A loop tyrosine stands out at the binding site on this bacterial gamma-glutamylcyclotransferase family protein, where it shares the surface with leucines and a cluster of glutamates. The binder is a nanobody (VHH). All structures and binding effects described here are computed, not measured.

Target sequence: MALVFVYGTLLRGERNHALLGRASFGGEGRTLPAFELAHMGAYPALVAGGRVAVSGEVWDVDAATLASIDELEEVPTLYQRKRIPLEDGRVVETYLMPSESTTGARRIESGDWKRRAD

Starting nanobody: QVQLVESGGGLVRTGGSLRLSCAASGSIFSVSSTKWYRQAPGLQREWIATIYFSGKTEYASSVEGRFTGSRENEETVYLYLNNLEPEDTAVYYCEVRPVKELPRYWGQGTQVTVSS

In silico complex, binder last:
């Protein structure tokens, strides 16, 4: 079992949420203000190194679900799965994109994918 | 829907070069990776190259050093075929997966024929 922080297409109400299937909801979460959230069009990318706290959800997933998320995220060539501390002190798995892969993408300064249209 | 078109095949002499393209059409999408395969008559489809979202590339040993892949933009990937040999004669296919999608898509293929 692993705690996964999701912040984009896997959020409740977003197009890939069903992939989390049997996972247990662990509540809302927020990263430290040490990131950027890049708008890649139909999906976001979490980028290390910045001043944004990114909002999302924590889900407790089994190994099979974690493998399915890694496949969706094309780990390790598109996204990299890394452990980070959240504001509340939980250490969670999440998916980061290298900053060079996000060149030219606008930043979502709110840190909230659901408010991307603001 | 995603529609893929391979193009750029043709007849070339041994030692010649071609540029194949794999282009999405119909709607804008981002491609996470593009894989190139080929199938010679009577043989199984063979993986030959992968071009990743980042632009990183990997090649099968049979083509390494002669074939070069590149990502042109969000919709188009090229495969440059250099120093072609008769054994490179095949139908060349691309396979793509759009970013944040699980289904994979294939084109119809483009014929490459290398004569002596």
């Amino acid at each position: 079992m692993a705690l996964v922080f999701v912040y984009g297409t896997l959020l409740r109400g977003e197009r890939n949420h069903a992939l989390l299937g049997r996972a247990s909801f662990g509540g809302e979460g927020r990263t430290l203000p040490a990131f950027e959230l890049a708008h890649m069009g139909a999906y976001p990318a979490l980028v290390a190194g910045g001043r944004v706290a990114v909002s999302g959800e924590v889900w407790d997933v089994d190994a099979a679900t974690l493998a399915s998320i890694d496949e969706l995220e094309e780990v390790p060539t598109l996204y990299q799965r890394k452990r980070i501390p959240l504001e509340d002190g939980r250490v969670v798995e999440t998916y980061l994109m290298p900053s060079e892969s996000t060149t030219g993408a606008r930043r979502i300064e709110s840190g909230d994918w659901k408010r991307r249209a603001d | 829907q995603v529609q893929l078109v391979e193009s750029g095949g043709g007849l070339v002499r041994t030692g010649g070069s071609l540029r194949l393209s794999c282009a999405a059409s119909g709607s804008i999408f981002s491609v996470s990776s593009t894989k190139w395969y080929r199938q010679a008559p009577g043989l199984q489809r063979e993986w030959i190259a992968t071009i990743y979202f980042s632009g990183k590339t990997e090649y099968a040993s049979s083509v390494e050093g002669r074939f070069t892949g590149s990502r042109e933009n969000e919709e188009t990937v090229y495969l440059y075929l250099n120093n072609l040999e008769p054994e490179d004669t095949a139908v060349y296919y691309c396979e793509v997966r759009p970013v944040k999608e699980l289904p994979r898509y294939w084109g119809q293929g483009t014929q490459v024929t290398v004569s002596s």

Numbering runs sequentially along each chain, without an antibody scheme. Every swap is made in the nanobody, and each variant is compared with the template, the best design so far.

## Variant 1: S30G

Ser30 in CDR1 only grazes the target's Tyr43. Swapping it for glycine gives a large loss in predicted affinity, and the starting design remains the template. No reliable binding pose emerges. So faint a contact hardly explains the loss, though glycine may loosen the loop.

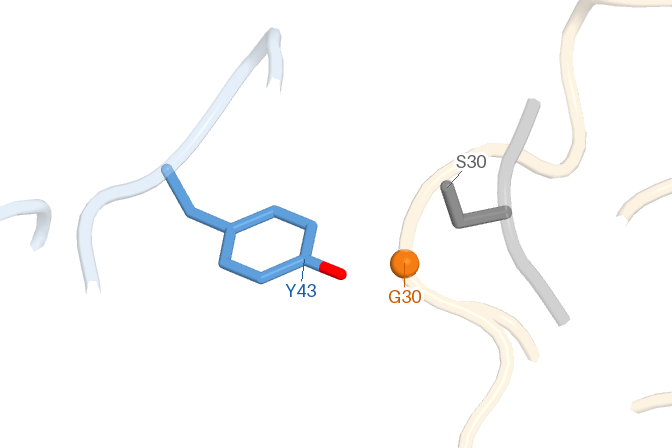
S30G is overlaid on the earlier design's pose near Tyr43, with the old side chain in gray, the new residue in orange and the target in blue. The close-ups each come from a single predicted structure, whose polar contacts are dashed; some don't hold up in repeat predictions, and the text doesn't count them.

## Variant 2: I28S

This swap puts serine in place of CDR1's Ile28, which has no lasting contact with the target. Predicted binding improves, and I28S enters the template. Ser28 makes no stable contact here either, so the benefit may be indirect, perhaps through the loop's shape.

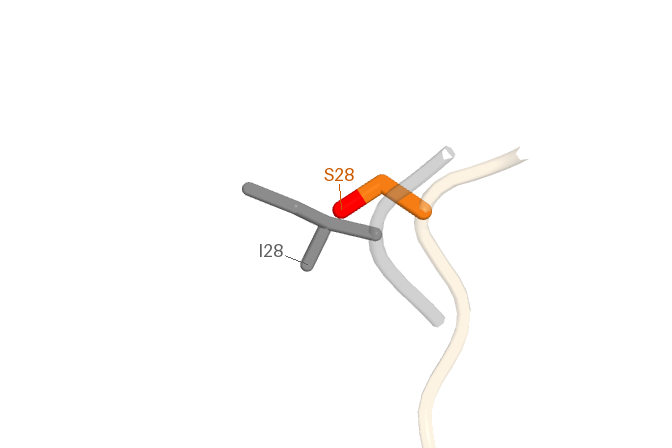
I28S is shown with no target residue close enough to draw.

## Variant 3: V99L

Val99 in CDR3 rests against the target's Tyr43 and Leu78. Should it become leucine, recognition is predicted to deteriorate, so valine stays. Leucine keeps both partners, but contacts shift elsewhere: the binder's Tyr52 leaves target Thr77, for example, while its Arg104 gains a salt bridge to target Glu71. The larger side chain probably nudges the nanobody into a poorer fit.

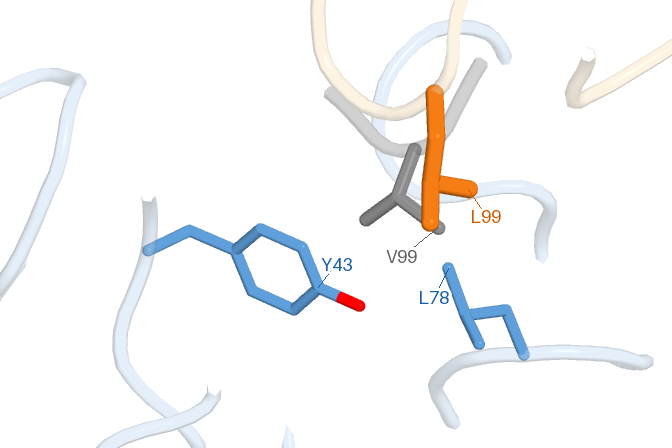
V99L is shown with target Tyr43 and Leu78.

## Variant 4: S33F

Ser33 in CDR1, which brushes the target's Glu74, becomes phenylalanine. Predicted affinity is about level, and the swap is not adopted. The ring lies against Glu74 and the binder's Ser30 settles on target Tyr43, but a nonpolar ring probably gains little beside a carboxylate.

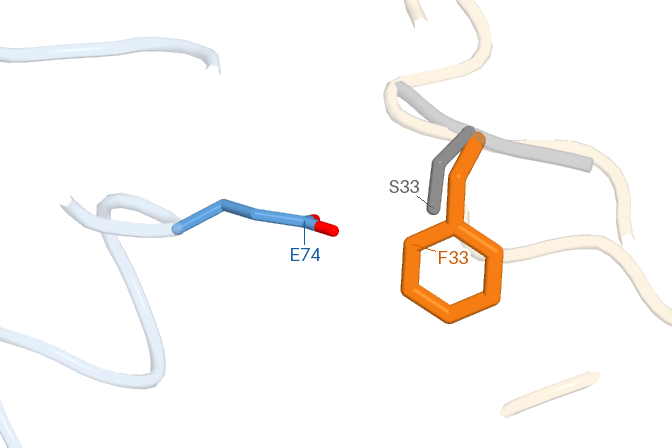
S33F is shown with target Glu74.

## Variant 5: R97W

Arg97 in CDR3 hydrogen-bonds to the backbone of the target's Glu71 and Leu72. With tryptophan in its place, modelled binding is greatly weakened, and the template stands. The variant cannot be placed on the target with confidence. A rigid, neutral indole probably cannot match arginine's reach and hydrogen bonding along this acidic stretch.

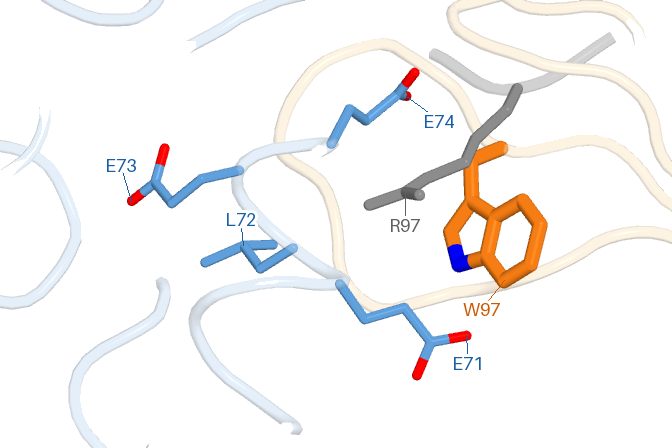
R97W is shown with target Glu71, Leu72, Glu73 and Glu74.

## Variant 6: F53N

Phe53 in CDR2 leans on the target's Leu78 and Ser101. If asparagine replaces it, recognition is expected to decline, so phenylalanine is retained. Asn53 holds no consistent contact, which suggests that a short, polar amide cannot cover the surface the ring did.

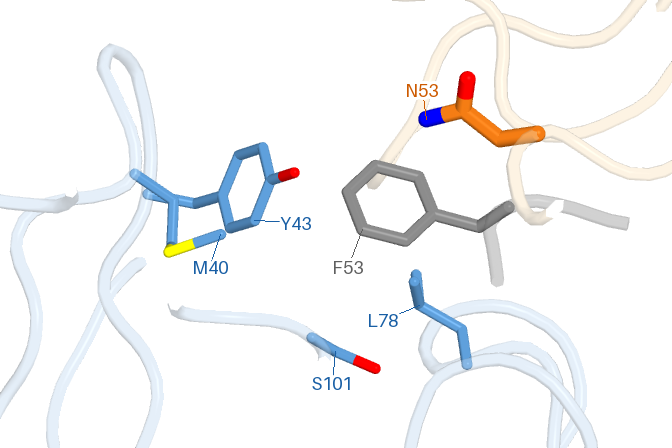
F53N is shown with target Met40, Tyr43, Leu78 and Ser101.

## Variant 7: K100G

Lys100 in CDR3 lies against the target's Tyr43, Glu73 and Tyr79 and forms a salt bridge with Glu73, while its backbone hydrogen-bonds to target Asn16. Glycine here brings a steep fall in predicted affinity and is discarded. The variant has no dependable pose, probably because both the charge and the long chain between the tyrosines are gone.

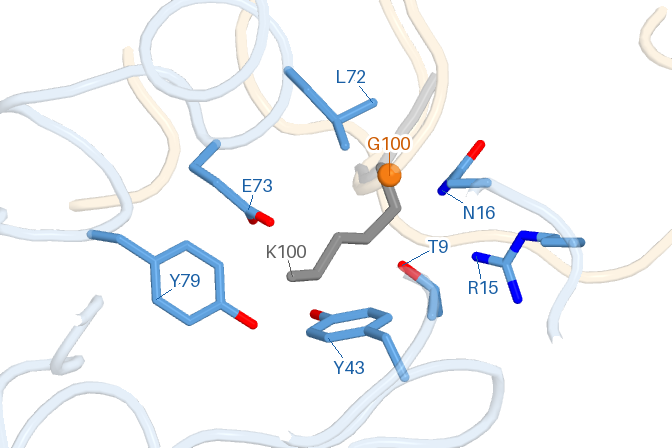
K100G is shown with target residues including Asn16, Tyr43, Glu73 and Tyr79.

## Variant 8: S30G

Ser30, still just touching the target's Tyr43, is again swapped for glycine, now with Ser28 in the loop. Computed binding is stronger than the template's, and S30G is carried forward. Gly30 has no stable contact, but its neighbour Phe29 now meets the target's Arg15, Ala42 and Tyr43. Only I28S separates this variant from the first, so the effect of glycine appears to depend on the rest of CDR1.

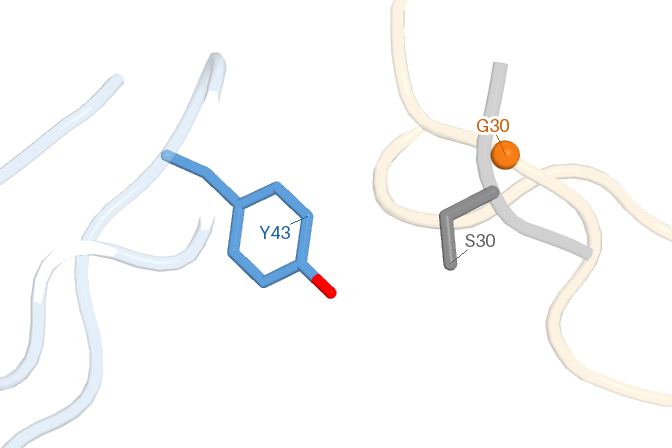
S30G is shown with target Tyr43.

## Variant 9: S33R

The binder's Ser33 remains at the fringe of the target's Glu74. Should it become arginine, recognition is predicted to improve, and S33R joins the template. Arg33 also only skims Glu74, so direct contacts do not explain the gain. Longer-range attraction to the glutamate cluster is a plausible cause.

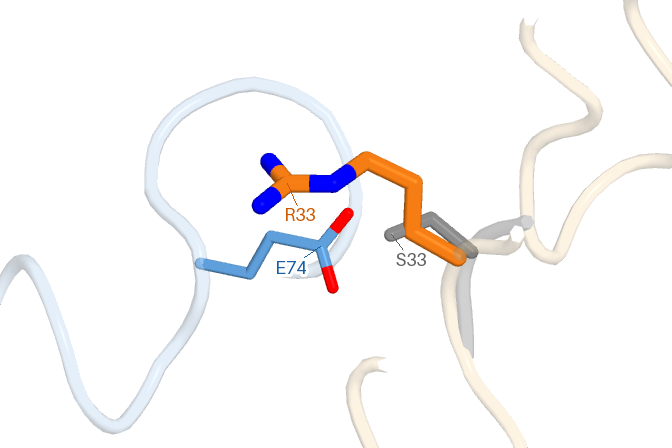
S33R is shown with target Glu74.

## Variant 10: K100N

Asparagine replaces the binder's Lys100, the partner of target Asn16, Tyr43, Glu73 and Tyr79. Predicted affinity drops sharply, and lysine stays. Asn100 keeps the backbone bond to Asn16 and adds a hydrogen bond to target Thr9, but loses the salt bridge and the tyrosine packing. CDR1 also sheds contacts with target Arg15 and Tyr43. Together with K100G, this suggests that the position needs lysine's length and charge.

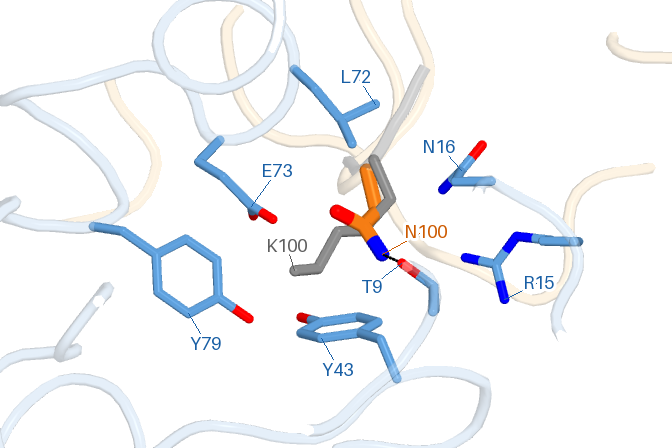
K100N is shown with target residues including Thr9, Asn16, Tyr43, Glu73 and Tyr79.

## Variant 11: R33Y

The binder's Arg33, in marginal contact with target Glu74, becomes tyrosine. Predicted binding weakens relative to the template, which keeps arginine. Tyr33 presses against Glu74, as phenylalanine did, so charge seems to matter more here than closer packing.

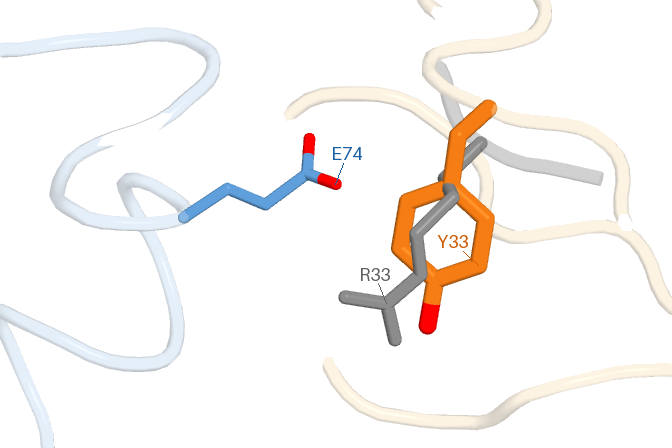
R33Y is shown with target Glu74.

## Variant 12: L102V

Leu102 in CDR3 sits against Glu71 and Leu72 on a target helix. If it is shortened to valine, recognition is expected to deteriorate severely, so the template is unchanged. Val102 scarcely reaches Leu72. The binder also loses hydrogen bonds from Arg97 to the target's Leu72 backbone and from Ser28 to target Arg15, along with Arg104's salt bridge to Glu71. Leucine's reach probably helps seat CDR3 on the helix.

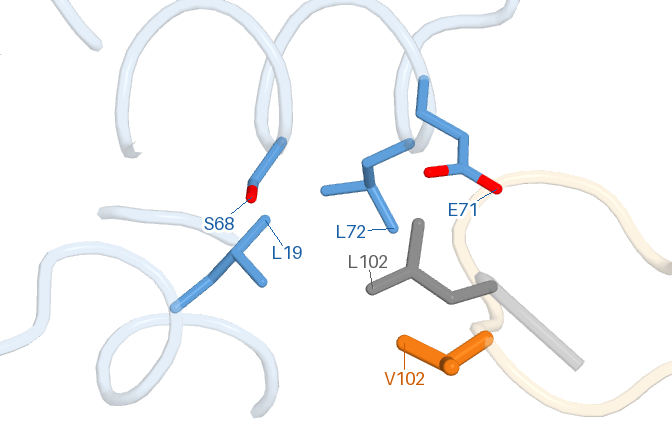
L102V is shown with target Leu19, Ser68, Glu71 and Leu72.

## Variant 13: S32I/L102H

Isoleucine replaces CDR1's Ser32, which hydrogen-bonds to target Glu74, and histidine replaces CDR3's Leu102, which contacts target Glu71 and Leu72. The pair causes a large loss in predicted affinity and is dropped. The binding pose becomes uncertain. Either the missing hydroxyl or a polar ring at a hydrophobic contact could be responsible, and their effects cannot be separated.

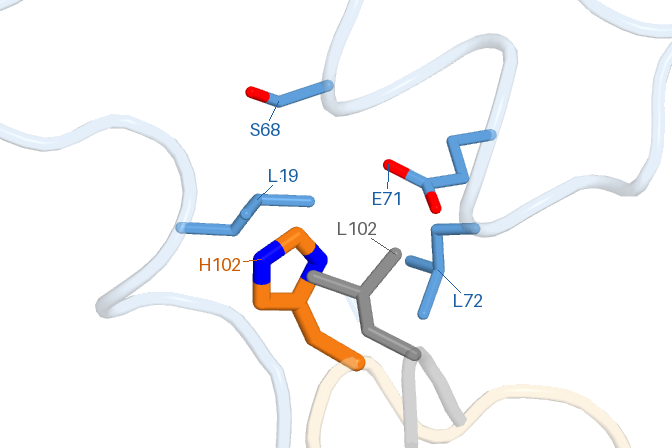
L102H is shown with target Leu19, Ser68, Glu71 and Leu72.

## Variant 14: F29S/E101T

Phe29 in CDR1 lies across the target's Arg15, Ala42 and Tyr43, while Glu101 in CDR3 grazes target Leu72. With serine and threonine in their places, modelled binding is essentially unchanged, and the template stands. Ser29 hydrogen-bonds to Arg15 and still meets Tyr43, and Thr101 lightly touches Arg15 and Leu72. The binder's Ser28 loses its bond to Arg15, and its Arg104 loses the salt bridge to target Glu71. These changes may offset one another, and a ring at position 29 appears dispensable.

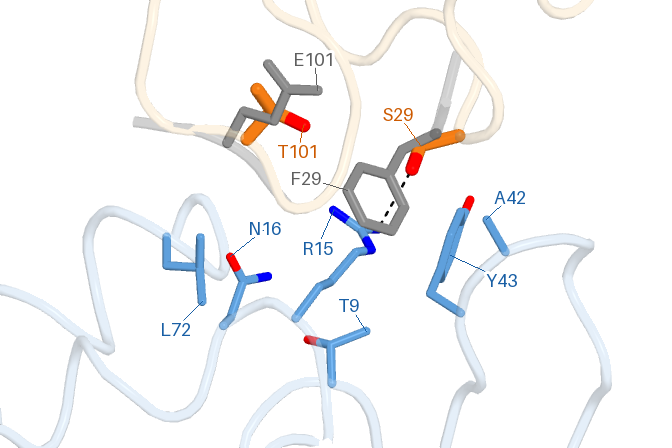
F29S/E101T is shown with target residues including Arg15, Ala42, Tyr43 and Leu72.

## Variant 15: F29T/P98F

The binder's Phe29, against target Arg15, Ala42 and Tyr43, becomes threonine, and CDR3's Pro98, which has no persistent contact, becomes phenylalanine. Should both swaps be made, recognition is predicted to improve, and both enter the template. Thr29 retains only Tyr43, Phe98 brushes target Glu74, and the binder's Glu101 gains a salt bridge to Arg15. A smaller residue at 29 may free Arg15, or losing proline may relax CDR3, but neither swap can be credited alone.

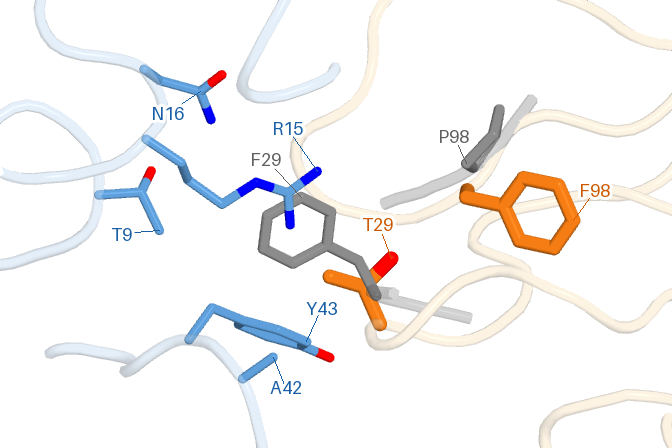
F29T/P98F is shown with target Thr9, Arg15, Asn16, Ala42 and Tyr43.

## Variant 16: S32T/Y52L

Ser32 in CDR1 hydrogen-bonds to target Glu74, and Tyr52 in CDR2 rests on target Thr77. Swapping them for threonine and leucine lowers predicted affinity, and neither is kept. Leu52 still reaches Thr77, but Thr32 loses the hydrogen bond and only skims target Glu74 and Leu78. The binder's Arg97 moves its salt bridge from target Glu71 to Glu74. The lost hydrogen bond is a plausible cause, although Y52L may contribute.

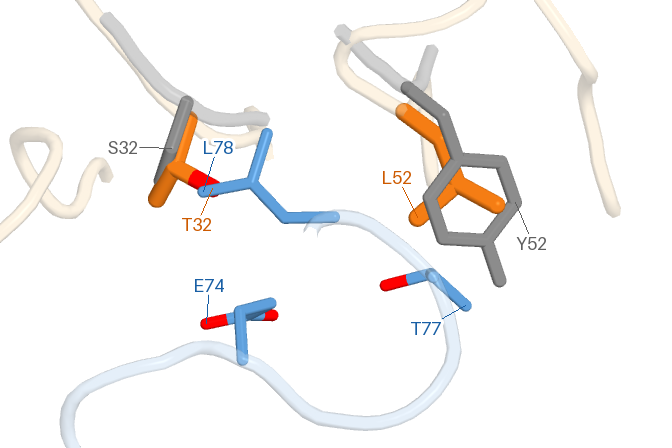
S32T/Y52L is shown with target Glu74, Thr77 and Leu78.

## The resulting design

The best design carries I28S/F29T/S30G/S33R/P98F. Its predicted binding is far better than that of the starting nanobody, and its interface is modelled with confidence.

Final nanobody: QVQLVESGGGLVRTGGSLRLSCAASGSSTGVSRTKWYRQAPGLQREWIATIYFSGKTEYASSVEGRFTGSRENEETVYLYLNNLEPEDTAVYYCEVRFVKELPRYWGQGTQVTVSS

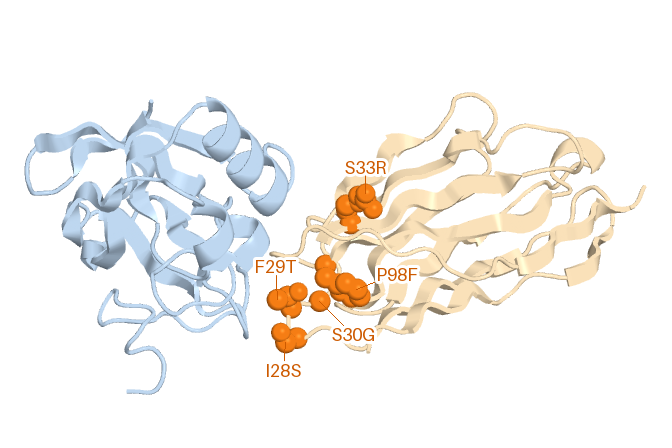
The final complex shows the target in pale blue, the binder in pale orange and the side chains that differ from the start as orange spheres.

## What the target wants

The predictions favor an interface carried by CDR3. Lys100 supplies a long, positive side chain for target Glu73 and the neighbouring tyrosines, and Arg97 supplies charge and hydrogen bonding at target Glu71. Hydrophobic size matters in both directions: compact valine suits position 99 against target Tyr43 and Leu78, whereas the longer leucine suits position 102 against target Leu72.

Around this core, the predictions favor the binder's Phe53 on target Leu78, a positive residue at 33 and probably a small hydrogen-bond donor at 32, the latter two near target Glu74. Small residues suit binder positions 28 to 30 in combination, with Thr29 tested only alongside Phe98.

They argue against short, neutral residues at binder position 100, tryptophan at 97, a larger side chain at 99, smaller ones at 53 or 102, and Gly30 while Ile28 remains. Aromatic rings at 33 add contact without a predicted benefit.